# Mutating a nanobody against a Haliscomenobacter DUF4258 protein

The target is a DUF4258 domain-containing protein from Haliscomenobacter sp.

Target sequence: MPKVVISGHAREQMEERGITEEIVFSIIENPQQTIAQGENKLIYQSIWYFEDEGKDFLVRVFVNIVKIPNLVITVYLTSKVEKYWRNEN

Starting nanobody, numbered sequentially along the chain: QVQLVESGGGLVQPGGSLRLSCAASGFAFSSHIMSWVRQAPGEGFEWVSSISKDGTIDDGDSAKGRFTTSRDDAKNTLYLQMSNLQPEDTGVYYCATEKEYGFIYFIDSWGQGTQVTVSS

Modelled complex:
């Protein structure tokens, strides 16, 4: 699917957390992990280094995939990478 | 600064036709991929069509065979000619720009939309 829209709510979360559109676009295009959340949603997530904070965060992008364009519902930023990182082979 | 103003919507009977227009300003219209997106009451957005800088059209399933997208770069205007309209085409039609990132296209700037209602 090539078309995506970012919801107003997701944009508010991005602004509050210092997440740029470039970060979100990069993660959706080439995620380190993709997690299915039922039939209609995906979580695209990647570990991203934030220079201002001097450390890695997990950026999680929640997307409704039912329609084209896909809708970015929200974005979640956490330093607790191990809590959300899937250990799959 | 980017302004997109849709017009041409209205009430039409099934089988009817409408021509939507989108007046663009505040950016280099000819350098942008433009699209039509619609939203039925209580539904998510549905991509209708896109038209590239060189005039190449990419149609969504709802547009194939019934809708024609065009652009007039001299007038900074995007058009959607709709024919054989049916009740399921009812919704708000938005003009938008697209931003290309890798192989993904993001719907970037939006107009306020124009209402299309198809009802007997």

All structures here are modeled, and the effects on binding are estimates that no experiment has tested.

1. Does Y101Q/I107L tend to improve or spoil predicted binding? In the binder's CDR3 loop, Y101 lies against target E22, F25 and S26 and hydrogen bonds to S26, while I107 touches target P69 and pairs its backbone with target V4. The mutations spoil it badly, so the starting design remains the incumbent, the best so far. The variant has no reliable placement on the target. Losing the aromatic ring or moving the branch in the side chain at 107 could be responsible.

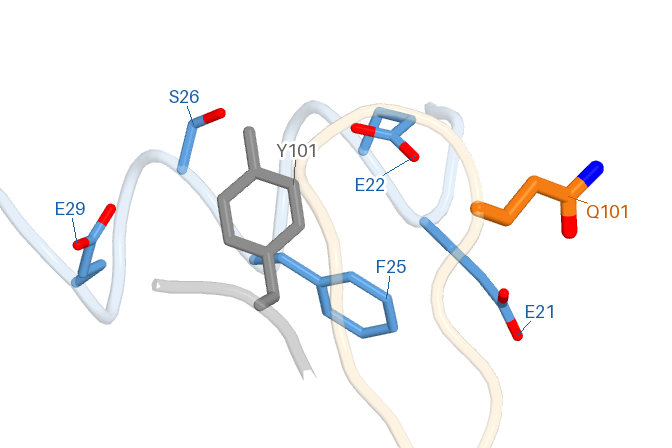
Y101Q near target E21, E22, F25, S26 and E29, overlaid on the earlier pose, with the old side chain gray, the new one orange and target residues blue. Here and below, any dashes link polar atoms that lie close in one sampled model; some don't hold up in repeat predictions, and the text doesn't count them.

2. Is K99N favorable or unfavorable for binding? The binder's K99, in CDR3, forms a salt bridge with target E21 and touches target F25. The prediction is unfavorable, and K99 stays. Asparagine still hydrogen bonds to E21, but the pose shifts: binder G102 and F103 gain contacts with target V4, while binder W47, Y101 and I104 each lose a contact. A short, neutral amide is probably a poor substitute for lysine's reach and charge.

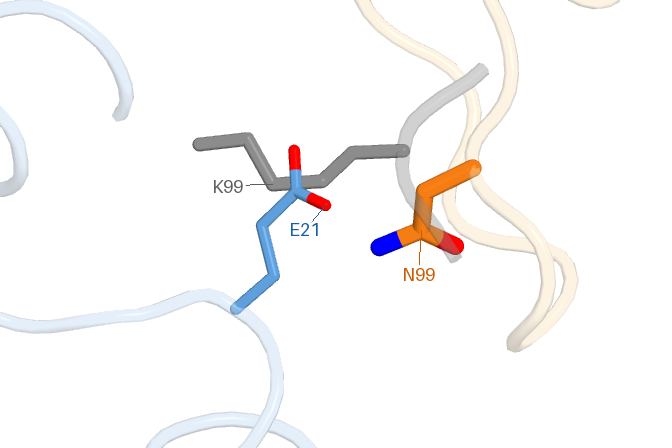
K99N beside target E21, with the old binder overlaid on the new pose.

3. Is the Y101S version expected to bind better than the incumbent? This time the binder's tyrosine against target E22, F25 and S26 changes alone. No, it is predicted to be a far poorer binder, with no trustworthy pose. Serine keeps a hydroxyl but loses the ring, which suggests that this helical face of the target needs a broad surface against it.

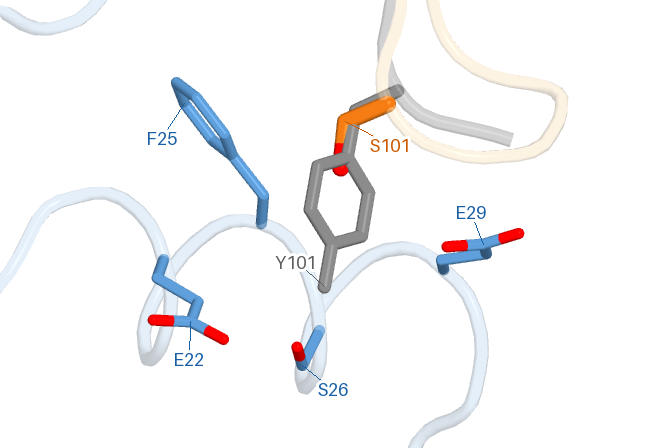
Y101S with target E22, F25, S26 and E29.

4. Does Y105K help or harm modeled binding? The binder's Y105, in CDR3, makes backbone hydrogen bonds with target P2 and V4. The mutation does great harm, leaving the docking uncertain. Those bonds do not explain the result, since lysine has the same backbone. The ring may support the loop's shape, or a positive charge may be unwelcome near target K3.

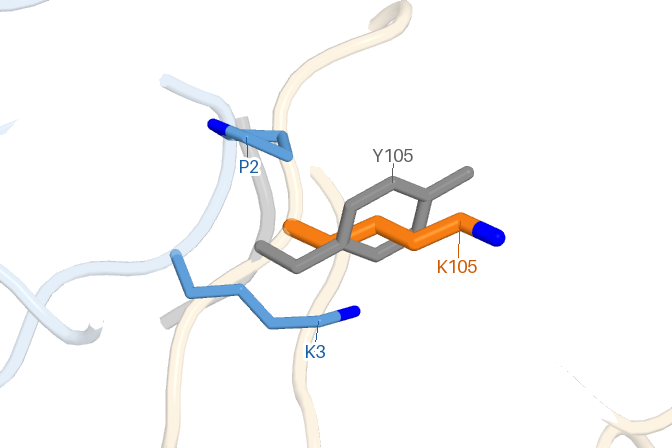
Y105K near target P2 and K3, overlaid on the earlier pose.

5. Is I107A favorable or unfavorable? The binder's I107 pairs with the backbone of target V4 and rests against target P69. The prediction is strongly unfavorable, and no convincing complex emerges. Alanine could make the same backbone bond, so the side chain seems to matter. Isoleucine offers more hydrophobic surface, and its beta-branched shape favors the extended conformation that strand pairing needs.

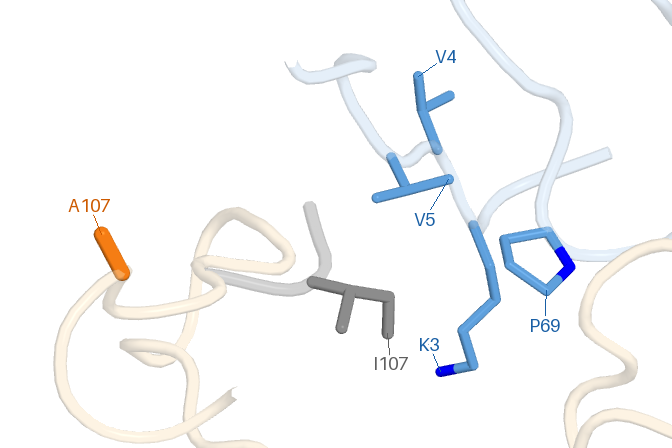
I107A near target K3, V4, V5 and P69, overlaid on the earlier pose.

6. Does F106L make a better binder than the incumbent? The binder's F106, in CDR3, sits against a hydrophobic patch formed by target V4, F25 and I28. Yes, it is predicted to bind better, and it becomes the incumbent. Leucine contacts target I6 and F25. Binder Y101 trades target S26 for contact and a hydrogen bond with E21, binder F103 gains a backbone hydrogen bond to target E29, and binder K99 leaves F25. Leucine's smaller, still nonpolar shape may let the loop settle more comfortably.

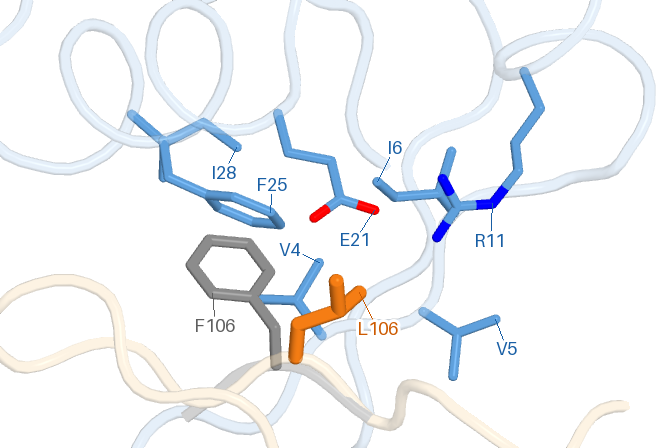
F106L among target V4, V5, I6, R11, E21, F25 and I28.

7. Would S50T/Y101Q improve or spoil binding? The binder's S50, in CDR2, hydrogen bonds to target K3, and its Y101 now lies along target E21, E22 and F25, hydrogen bonding to E21. The pair is predicted to spoil it severely, and the binder's position becomes unclear. Threonine's part cannot be separated out, but another failure without the ring at 101 points toward the tyrosine.

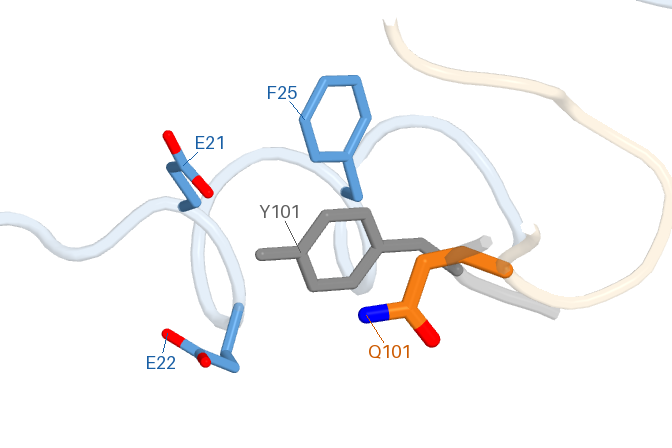
Y101Q near target E21, E22 and F25, overlaid on the earlier pose.

8. Is G102A/Y105S favorable or unfavorable? In the binder's CDR3, G102 only grazes target E29, while Y105 touches target M1 and bonds to the backbone of target P2 and V4. It is computed to be unfavorable, so neither mutation is kept. Serine preserves those contacts, and alanine adds a backbone hydrogen bond to E29. However, binder S50 loses its bond to target K3, and binder Y101 loses packing against target E21 and E22. Either mutation might reshape the loop at a cost that outweighs the new contacts.

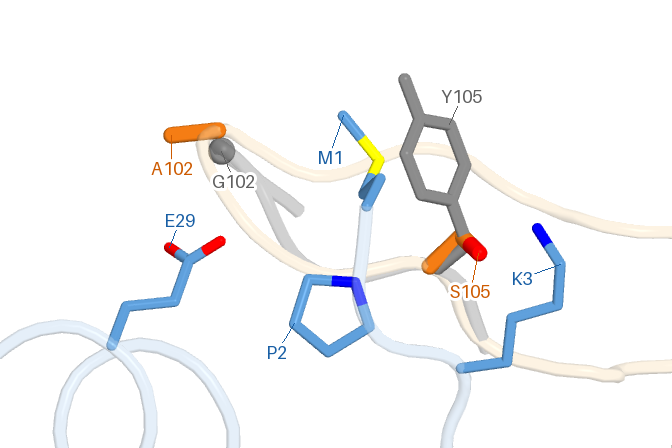
G102A and Y105S with target M1, P2, K3 and E29.

9. Is the I104Y version a better binder than the incumbent? The binder's I104, in CDR3, contacts target V4, F25, I28 and E29. Yes, its predicted binding is better, and the mutation is carried forward with F106L. Tyrosine retains all those partners and adds target P2. The larger ring probably covers more of the patch between the target's N-terminal strand and its helix.

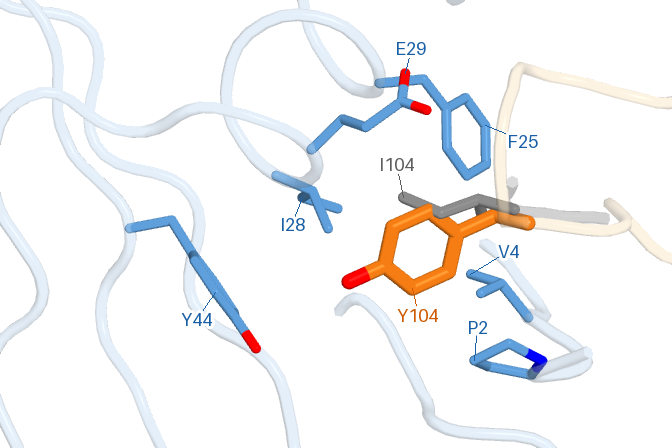
I104Y with target P2, V4, F25, I28, E29 and Y44.

10. Does Y104L tend to improve or spoil binding? The binder's Y104 spans target P2, V4, F25, I28 and E29. The mutation spoils predicted binding, so tyrosine stays. Leucine keeps the other partners but loses V4. With isoleucine missing P2 and leucine missing V4, the ring's advantage seems to be that it reaches both.

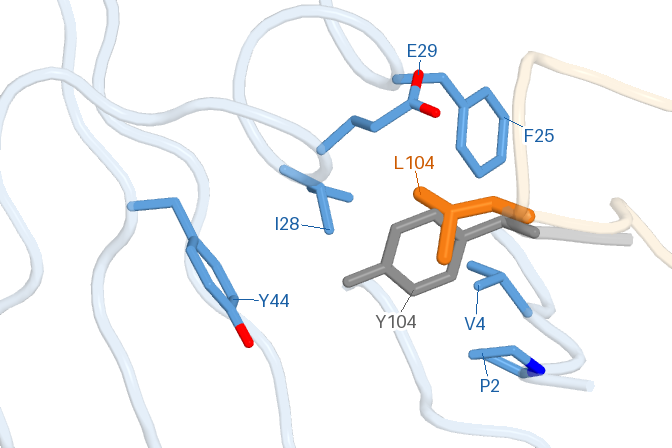
Y104L with target P2, V4, F25, I28, E29 and Y44.

11. Is Y104R/Y105R favorable or unfavorable? The binder's Y104 covers the patch around target V4, F25 and I28, and its Y105 touches target M1 while pairing with the target's strand. The prediction is very unfavorable, with no dependable binding geometry. Although the acidic target E29 is close, two arginines likely put too much charge against a largely nonpolar surface. Their individual effects are unknown.

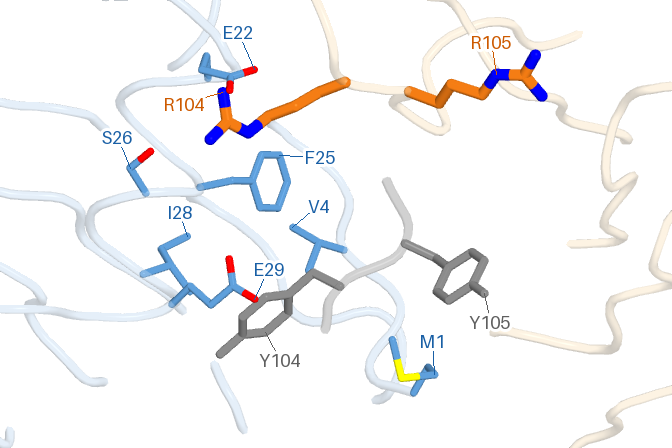
Y104R and Y105R near target M1, V4, E22, F25, S26, I28 and E29, overlaid on the earlier pose.

12. Would I107P outperform the incumbent? The binder's I107 now lies against target K3 and V5 and keeps its backbone pairing with target V4. No, it is expected to bind far more poorly and cannot be placed with confidence. Proline lacks a backbone NH and restricts the chain's geometry, so it probably breaks the strand pairing as well as removing isoleucine's packing.

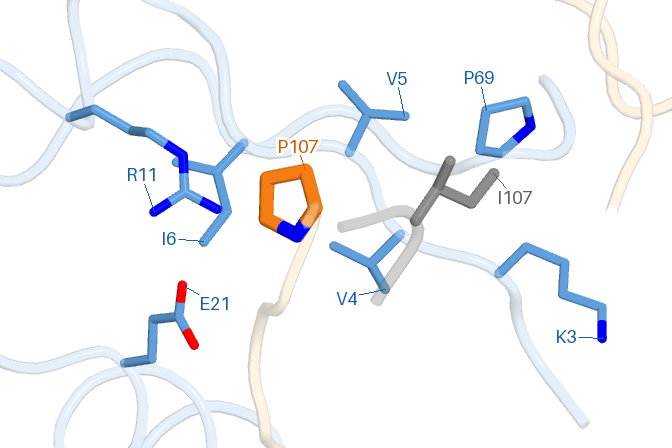
I107P near target K3, V4, V5, I6, R11, E21 and P69, overlaid on the earlier pose.

13. Does S50Y help or harm binding? The binder's S50 hydrogen bonds to target K3, a lysine also contacted by binder W47 and E98. Predicted binding suffers greatly, and the modeled arrangement is unreliable. Tyrosine carries its hydroxyl much farther out than serine does, and its ring probably crowds the space around the lysine.

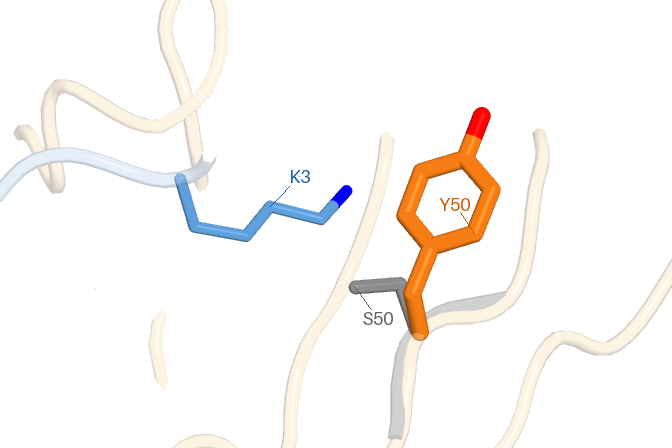
S50Y beside target K3, overlaid on the earlier pose.

14. Is L106E favorable or unfavorable? In the incumbent, binder L106 rests against target I6, E21 and F25. The mutation is computed to be strongly unfavorable, with no well-defined pose. Glutamate would bury a charge against hydrophobic residues and bring it close to the like charge of E21, and both effects are likely to be costly.

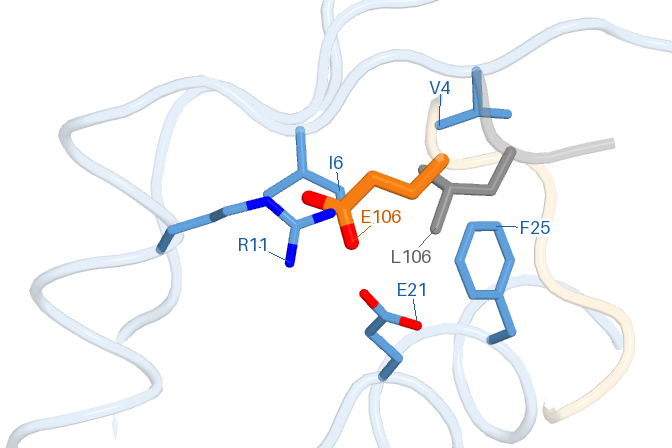
L106E near target V4, I6, R11, E21 and F25, overlaid on the earlier pose.

15. Is the D58E/F103T version a better binder than the incumbent? The binder's D58, in CDR2, has no consistent target contact, while its F103, in CDR3, touches target E29 and bonds to it through the backbone. Yes, it is predicted to be better, and both mutations join the incumbent. The longer E58 forms a salt bridge with target K3, touches target M1 and hydrogen bonds to M1's backbone. T103 keeps the contacts with E29 and adds a side-chain hydrogen bond. Both gains are plausible contributors, and neither is tested alone.

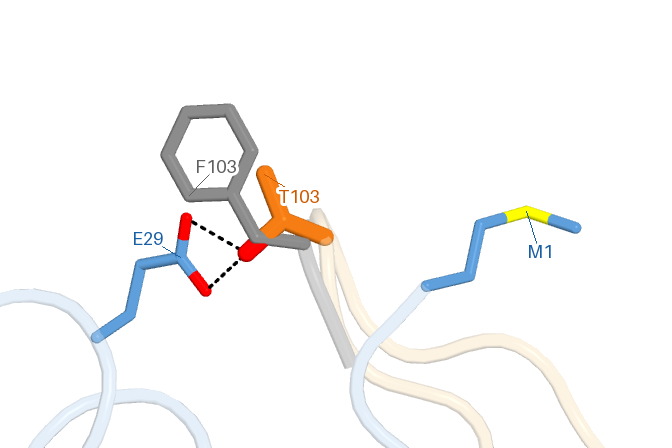
F103T with target M1 and E29.

16. Does T103N/L106I improve or spoil binding? The binder's T103 touches target E29 and hydrogen bonds to it through side chain and backbone, while its L106 contacts target I6, E21 and F25. The pair spoils predicted binding by a wide margin and is dropped. N103 retains only the backbone bond, and I106 retains only F25. Binder Y101 also loses E21, and binder Y104 loses F25. Similar chemistry apparently cannot replace the right shape, though either mutation could dominate the loss.

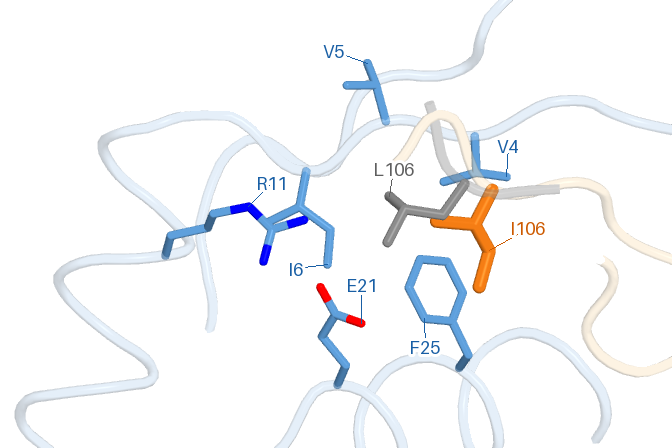
L106I among target V4, V5, I6, R11, E21 and F25.

17. Is Y101K/T103Y favorable or unfavorable? The binder's Y101 covers target E21, E22 and F25 and hydrogen bonds to E21, while its T103 hydrogen bonds to target E29. The prediction is heavily unfavorable, and the incumbent stands. K101 forms a salt bridge with E21, and binder D108 gains one with target R11. But K101 loses E22, and Y103 touches E29 without hydrogen bonding. The new charge pairs seem unable to repay the loss of the ring at 101, the bonds at 103, or both.

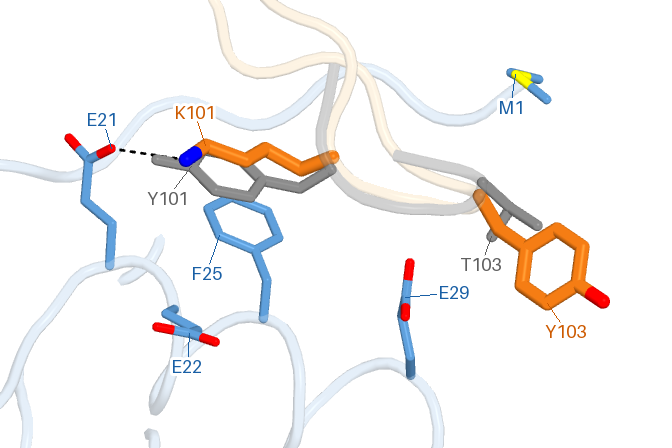
Y101K and T103Y with target M1, E21, E22, F25 and E29.

The best design overall comes from trial 15 and carries D58E/F103T/I104Y/F106L. It is predicted to bind far better than the starting nanobody, with a confidently modeled interface.

Final sequence: QVQLVESGGGLVQPGGSLRLSCAASGFAFSSHIMSWVRQAPGEGFEWVSSISKDGTIEDGDSAKGRFTTSRDDAKNTLYLQMSNLQPEDTGVYYCATEKEYGTYYLIDSWGQGTQVTVSS

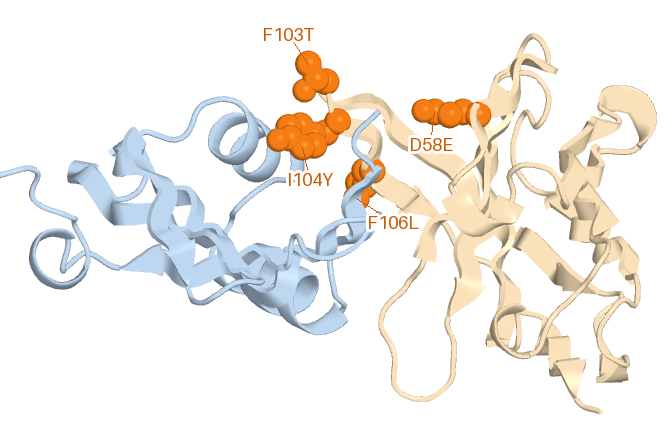
The final complex, with the target pale blue, the binder pale orange and the side chains that differ from the start as orange spheres.

The predictions favor a binder whose CDR3 pairs with the target's N-terminal strand and covers the neighboring hydrophobic patch. Binder Y105 and I107 provide the backbone pairing with target P2 and V4, and no variant replacing either does as well. The patch around target V4, I6, F25 and I28 prefers a broad aromatic at binder position 104 and leucine at 106, with binder Y101 lying along the helix at target E21, E22 and F25.

Around this core, the predictions favor polar side chains of the right length: binder K99 for target E21, binder T103 for target E29, and binder S50, E58 and E98 for target K3. T103 and E58 are supported only as a pair. The binder's framework residues E43, F45, W47 and W110, none of them varied here, complete the interface at target K3, V5 and K67 to P69.

The changes to avoid, on these predictions, are losing the ring at binder position 101, adding charge at 104 to 106, placing alanine or proline at 107, and adding bulk at 50.